The target is a tail fiber assembly protein from Siccibacter turicensis, or possibly one domain of it: MEKYLYSALSDNFYLTTEKARYIANGAWPSDGIEVSEAAFVEFTQAAPAGKIRGADKKGRPAWMDAPSLTLDEMVALDELKKQRMKSYANAYINEQQWAARLSLGRITEAEKNHFNQWLDYLDALEAIDVSDAPDILWPTPPVEQAS

The starting binder is a nanobody (VHH) of 126 residues: QVQLQESGGGLVQAGGSLRLSCAASERLSDDYVVGWFRQGPGKEREFAAAISLLFETTYYADSVKGRFTISRDNDKNTVYLQMNSLKPDDTAVYYCAAQLQPGVFPDLSEDEFDYWGQGTQVTVSS

A model of the two together, with the target as the first chain:
Amino acid sequence: MEKYLYSALSDNFYLTTEKARYIANGAWPSDGIEVSEAAFVEFTQAAPAGKIRGADKKGRPAWMDAPSLTLDEMVALDELKKQRMKSYANAYINEQQWAARLSLGRITEAEKNHFNQWLDYLDALEAIDVSDAPDILWPTPPVEQAS
Amino acid sequence: QVQLQESGGGLVQAGGSLRLSCAASERLSDDYVVGWFRQGPGKEREFAAAISLLFETTYYADSVKGRFTISRDNDKNTVYLQMNSLKPDDTAVYYCAAQLQPGVFPDLSEDEFDYWGQGTQVTVSS
């Protein structure tokens, strides 16, 4: 018995010794084939350029050509990413109450500097033109500062 | 639900290197933070490293900073921990874990991670 099972339908690997746990979670595949540990190691590493993991005609893991997204699909995904990042950044800024602290004269110079860094981050996100996919350079958020 | 499996553990001499892999049973969306925890003999499990998949930000415990590098692959199903300049104190069972991104900066306490692998043994001989 091999240690691993690969399911072509789910494109996932399963530990054969954990079958009962997978069944309890409703996750045990109906179509699994046993695969070697070497195959598991190979096909759970980083894919070669332009490849994704998939199943061959015999149901075994293999490197397949990655499906192409259309430009419209890339743009839509990048717009969602941009909005998600902006939403997280705004929530963080609101949690710090920097705007209120500034208005009431309670902000420290360190807090003001942090607030400016986060506003610069939001400006950088807003400036992204998602129609430049796939060549977008995403800004990184400021590092977390000690409160 | 997400199932995680570690691989790449083994025996290595001090100063050597190993790369651990954390494979997911389904494609991890960018909404996850993936981390590595370790438990040495007779010790409590402790945080080692994490990556926010959305922000691509990385976090390291002080004891591993500069020696360990966490990364993800292009298909987003695998997270790697490259461990260089290994020391005997790095001997531990290493666990991969995941949590949903809670905000820009995740809480890296182990009780915030909902999904755990079974662990892989790393042994560093002197």

Residues are numbered sequentially along each chain, not by an antibody scheme. Every structure and binding effect described here is computed, and none is measured.

The site centres on a helical surface of the target bearing Arg84, Met85, Tyr88, Tyr92 and Trp118, beside a loop running from Pro141 to Glu144. Of the binder's three complementarity-determining regions, CDR1 supplies Asp31, which forms a salt bridge with Arg84. CDR2 lays Leu54 and Phe55 against Met85 and Tyr88, while CDR3 brings Gln101, Val104 and Phe105 to the aromatic residues. The framework makes further contacts around the target's Phe40, Thr44 and Ala46. Each mutant is made from, and compared with, the best design so far, called the current lead.

## Mutant 1: position 103

With histidine in place of Gly103, the nanobody is predicted to bind more strongly than the starting design. The glycine, in CDR3, only grazes the target's Tyr88, whereas histidine packs against Tyr92 and hydrogen-bonds to Glu95. Its small polar ring appears well suited to an aromatic residue with an acidic neighbour. The pose adjusts, binder Val104 trades Tyr88 for Tyr92, and this mutant becomes the current lead.

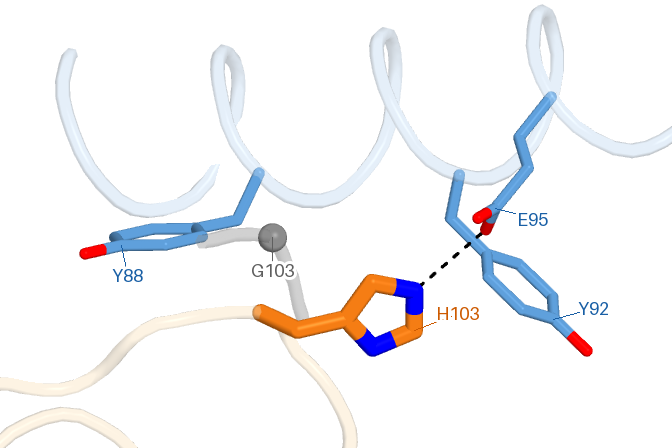
Histidine (orange) in place of Gly103 (gray), with the target's Tyr88, Tyr92 and Glu95 (blue). These views use one predicted model apiece and draw its polar contacts as dashes; some don't hold up in repeat predictions, and the text doesn't count them.

## Mutant 2: position 30

Alanine in place of Asp30 looks, in silico, like a large step down, and no reliable pose emerges. This CDR1 aspartate has only marginal contact with the target's Lys81. Its charge may complement that basic region, but the contacts alone do not explain so large a loss.

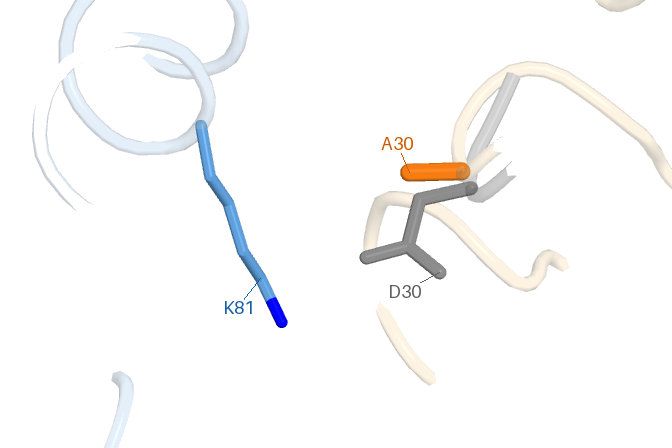
Alanine in place of Asp30, overlaid on the earlier pose, with target Lys81.

## Mutant 3: positions 102 and 104

Given aspartate in place of Pro102 and proline in place of Val104, the binder is expected to grip far more loosely, and it cannot be placed with confidence. Pro102 only brushes the target's Tyr88, but Val104 packs against Tyr92, Trp118 and Pro141. Either a charge beside Tyr88 or a newly constrained CDR3 backbone could be responsible.

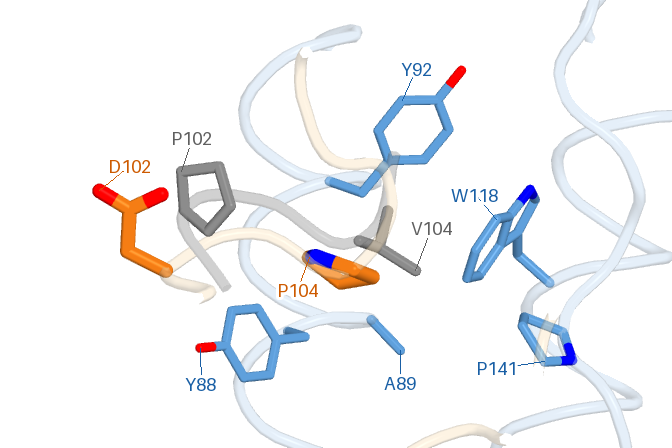
Aspartate at 102 and proline at 104, overlaid on the earlier pose, with target Tyr88, Tyr92, Trp118 and Pro141.

## Mutant 4: position 105

Lysine in place of Phe105 brings a large loss in predicted affinity. The phenylalanine rests against the target's Tyr92, Trp118, Val143 and Glu144, and lysine retains only Val143. In the shifted pose, binder Gln101 and His103 lose their packing on Tyr88 and Tyr92, although Asp30 gains a salt bridge to Arg84. A flexible, charged chain seems a poor substitute for a ring here.

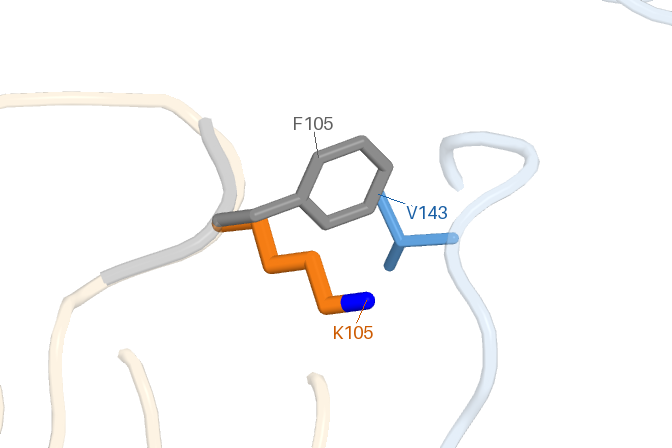
Lysine in place of Phe105, with target Val143 and the old binder overlaid on the new pose.

## Mutant 5: positions 104 and 105

The mutant with tyrosine in place of Val104 and serine in place of Phe105 is a much weaker binder in the model, with no dependable pose. Both original residues pack against the target's Tyr92 and Trp118. Tyrosine may crowd that surface and serine may leave it uncovered, but the effects cannot be separated.

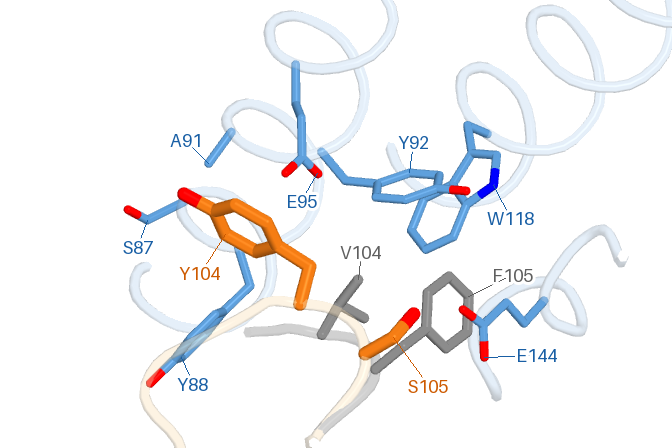
Tyrosine at 104 and serine at 105, overlaid on the earlier pose, with target Tyr88, Tyr92, Trp118 and Glu144.

## Mutant 6: positions 99 and 102

Arginine in place of Gln99, together with glycine in place of Pro102, registers as a computed improvement. Neither residue at 99 holds a steady target contact. Glycine, whose backbone has the amide hydrogen that proline lacks, hydrogen-bonds to the target's Tyr88, while binder Gln101 loses its own backbone bond there. As the pose shifts, Asp31 exchanges its salt bridge for packing on Arg84 and Tyr88 and a hydrogen bond to Tyr88. Neither mutation can be credited alone, and both join His103 in the current lead.

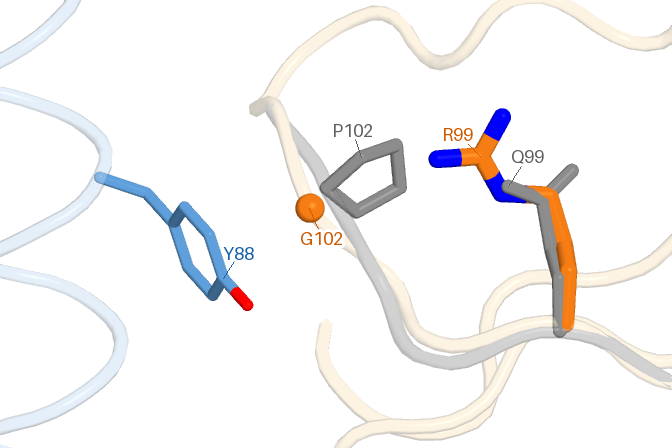
Arginine at 99 and glycine at 102, with target Tyr88 and the old binder overlaid on the new pose.

## Mutant 7: position 103

Once tyrosine stands in place of His103, the predicted hold on the target is far looser and the pose becomes uncertain. Tyrosine is also aromatic and can donate a hydrogen bond, but it is longer, and may be unable to meet the target's Tyr92 and Glu95 together as histidine does.

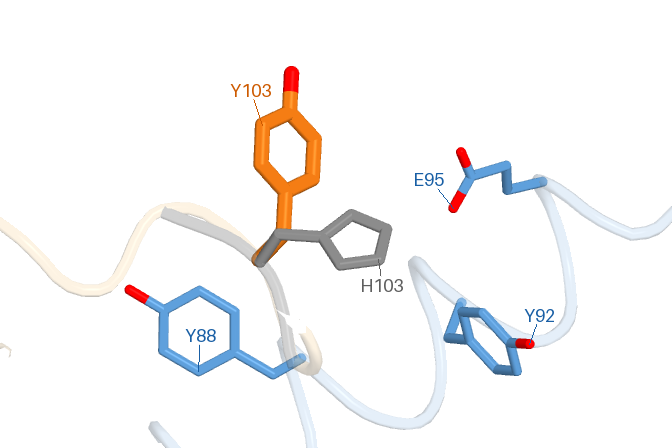
Tyrosine in place of His103, overlaid on the earlier pose, with target Tyr88, Tyr92 and Glu95.

## Mutant 8: position 105

With glutamate in place of Phe105, modelled affinity falls sharply. The pose moves and, like lysine, glutamate keeps only the target's Val143, giving up Tyr92, Trp118 and Glu144. Since both charges fare badly, the missing hydrophobic ring is a likelier cause than the sign of the charge.

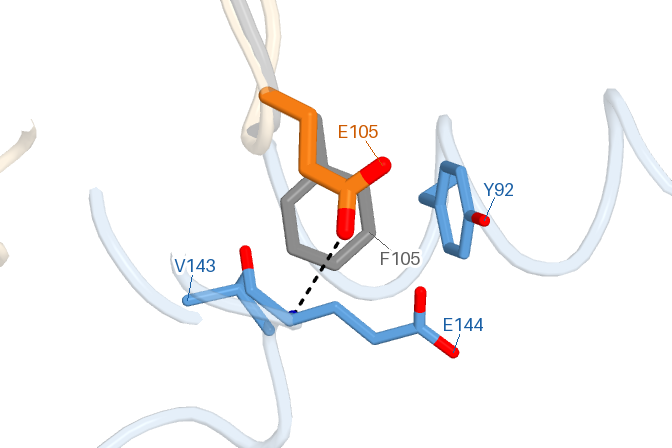
Glutamate in place of Phe105, with target Tyr92, Val143 and Glu144 and the old binder overlaid on the new pose.

## Mutant 9: position 102

The mutant with alanine in place of Gly102 is predicted to bind about as well as the current lead. The backbone bond to the target's Tyr88 survives, suggesting room for a methyl group. In the adjusted pose, binder Ser7 gains packing on Phe40, while Asp31 loses it on Tyr88 and Leu54 on Lys81. The lead keeps glycine.

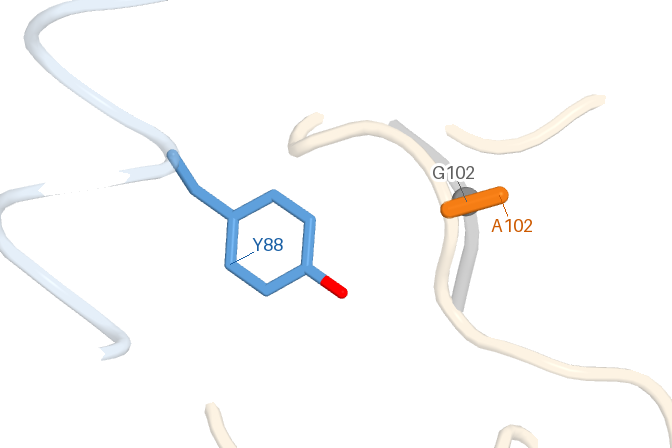
Alanine in place of Gly102, with target Tyr88 and the old binder overlaid on the new pose.

## Mutant 10: position 54

Tryptophan in place of Leu54 is computed to be a severe setback and yields no trustworthy pose. The CDR2 leucine nestles among the target's Lys81, Arg84, Met85 and Tyr88, where a large, rigid indole probably does not fit.

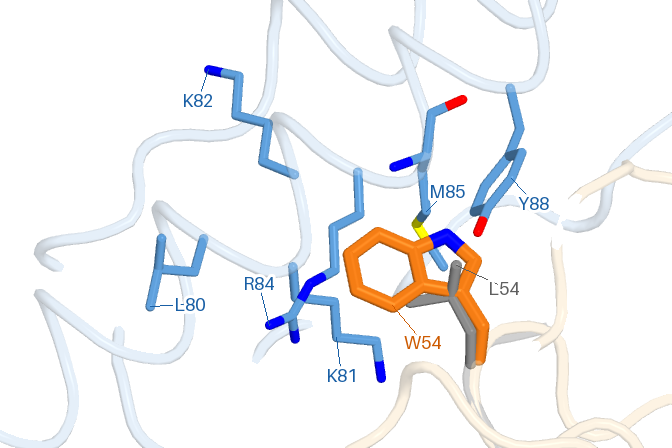
Tryptophan in place of Leu54, overlaid on the earlier pose, with target Lys81, Arg84, Met85 and Tyr88.

## Mutant 11: position 103

With phenylalanine in place of His103, the binder is expected to hold the target more loosely. The new ring cannot hydrogen-bond to the target's Glu95, and it also leaves Tyr92, making only glancing contact with Tyr88. The pose shifts and binder Asp31 no longer packs on Tyr88. Aromatic character alone appears insufficient here.

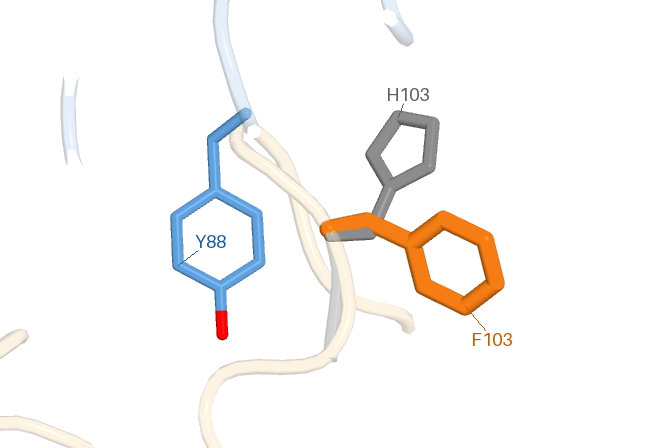
Phenylalanine in place of His103, with target Tyr88 and the old binder overlaid on the new pose.

## Mutant 12: position 29

Placing tryptophan in place of Ser29 leads to a steep drop in predicted affinity, with no well-defined pose. The serine scarcely reaches the target's Arg84, so lost contacts explain little. The added bulk may crowd the interface or distort CDR1.

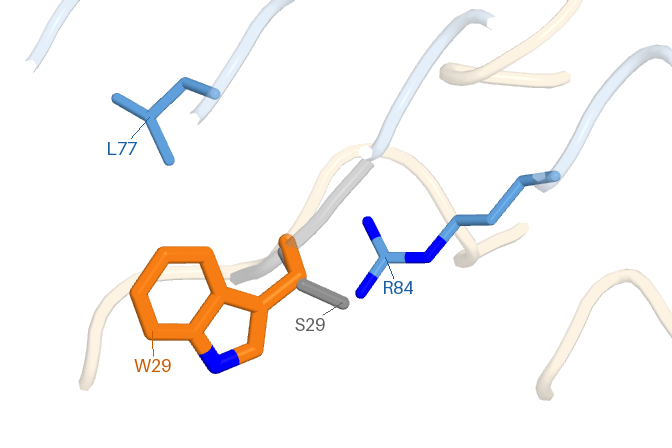
Tryptophan in place of Ser29, overlaid on the earlier pose, with target Leu77 and Arg84.

## Mutant 13: positions 53 and 103

Phenylalanine in place of Leu53, combined with glycine in place of His103, gives a weaker binder by prediction. Position 53, in CDR2, has no persistent target contact either way, while glycine forfeits the target's Tyr92 and Glu95. In the altered pose, binder Asp31 loses its packing on Tyr88, Leu54 its packing on Arg84, and Gly102 its bond to Tyr88. This agrees with the first mutant, although Phe53 may contribute.

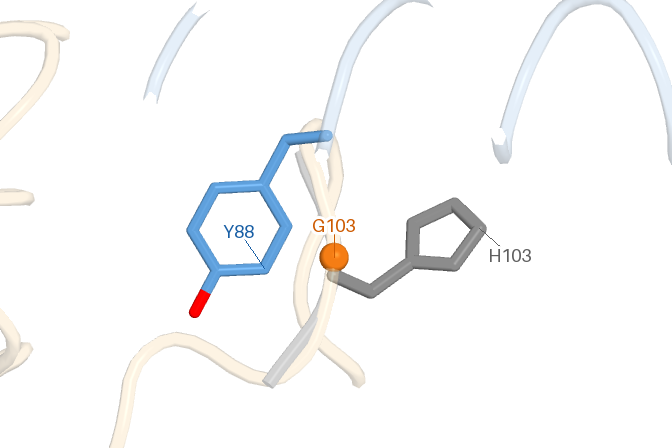
Glycine in place of His103, with target Tyr88 and the old binder overlaid on the new pose.

## Mutant 14: positions 29 and 54

In silico, threonine in place of Ser29 with glutamine in place of Leu54 is a major downgrade, lacking any settled pose. Threonine adds a methyl group near the target's Arg84, and glutamine brings a polar amide to the patch around Met85 and Tyr88. Losing leucine's packing is a plausible cause, though neither change is isolated.

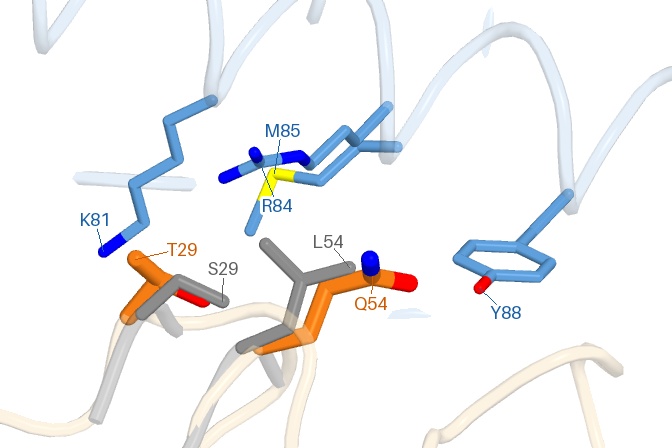
Threonine at 29 and glutamine at 54, overlaid on the earlier pose, with target Lys81, Arg84, Met85 and Tyr88.

## Mutant 15: position 103

When lysine is put in place of His103, the modelled grip slackens greatly. Lysine could in principle pair with the target's Glu95, but the pose changes and it lies against Phe40 and Thr44 instead, losing both Tyr92 and Glu95. Positive charge seems no replacement for histidine's shape and bonding geometry.

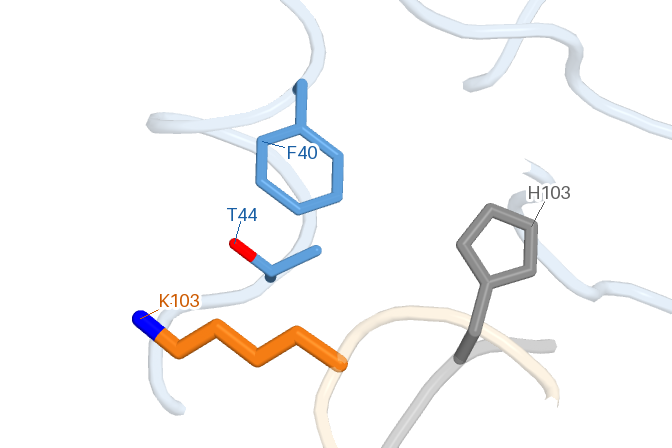
Lysine in place of His103, with target Phe40 and Thr44 and the old binder overlaid on the new pose.

## Mutant 16: positions 31 and 54

With isoleucine in place of Asp31 and phenylalanine in place of Leu54, the binder shows a large expected loss of affinity and no credible pose. Isoleucine cannot reproduce aspartate's hydrogen bond to the target's Tyr88, and phenylalanine may be too broad for leucine's place beside Arg84 and Met85. Either could account for the result.

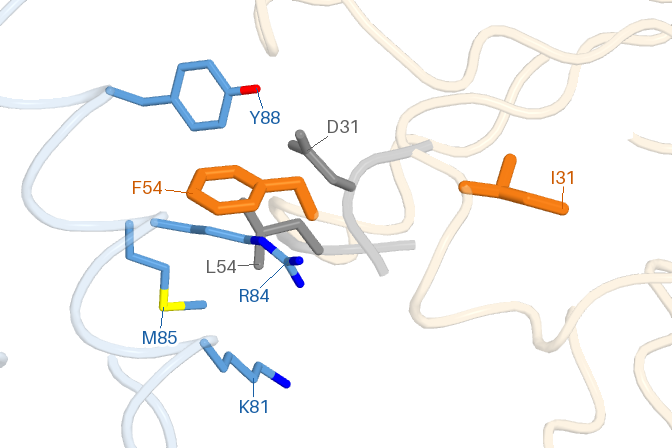
Isoleucine at 31 and phenylalanine at 54, overlaid on the earlier pose, with target Lys81, Arg84, Met85 and Tyr88.

## The resulting design

The best design overall is mutant 6, carrying Arg99, Gly102 and His103. It is predicted to bind far better than the starting nanobody, with a confidently modelled interface.

Its sequence is: QVQLQESGGGLVQAGGSLRLSCAASERLSDDYVVGWFRQGPGKEREFAAAISLLFETTYYADSVKGRFTISRDNDKNTVYLQMNSLKPDDTAVYYCAARLQGHVFPDLSEDEFDYWGQGTQVTVSS

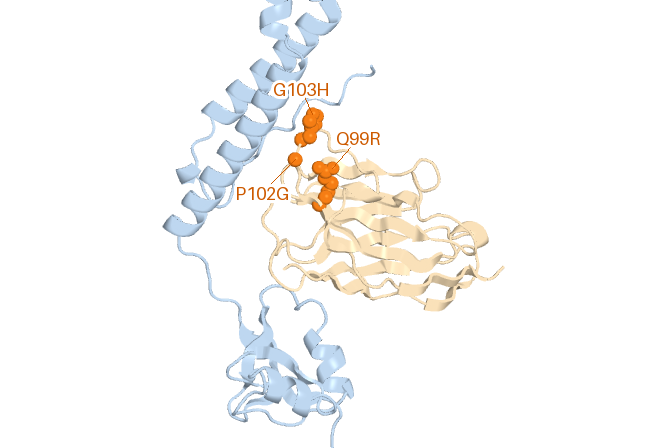
The final complex, with the target pale blue, the binder pale orange and the side chains that differ from the start as orange spheres.

The predictions favor a binder organized around the target's Tyr88, Tyr92 and Trp118. In CDR3, this means histidine at 103 to join Tyr92 and Glu95, and a hydrophobic ring at 105 spanning Tyr92, Trp118, Val143 and Glu144. Glycine or alanine at 102 offers a backbone bond to Tyr88. Compact Val104 is best retained, though it is only ever changed alongside another residue.

On the other side of Tyr88, the models favor a medium-sized aliphatic residue, leucine, at binder position 54. It is flanked by Phe55 and by Asp31, which hydrogen-bonds to Tyr88, although the individual importance of these two is untested. The predictions disfavor either charge at 105, larger rings or lysine at 103, tryptophan at 29 or 54, and alanine in place of Asp30, so even residues that hardly contact this target cannot be assumed free to change.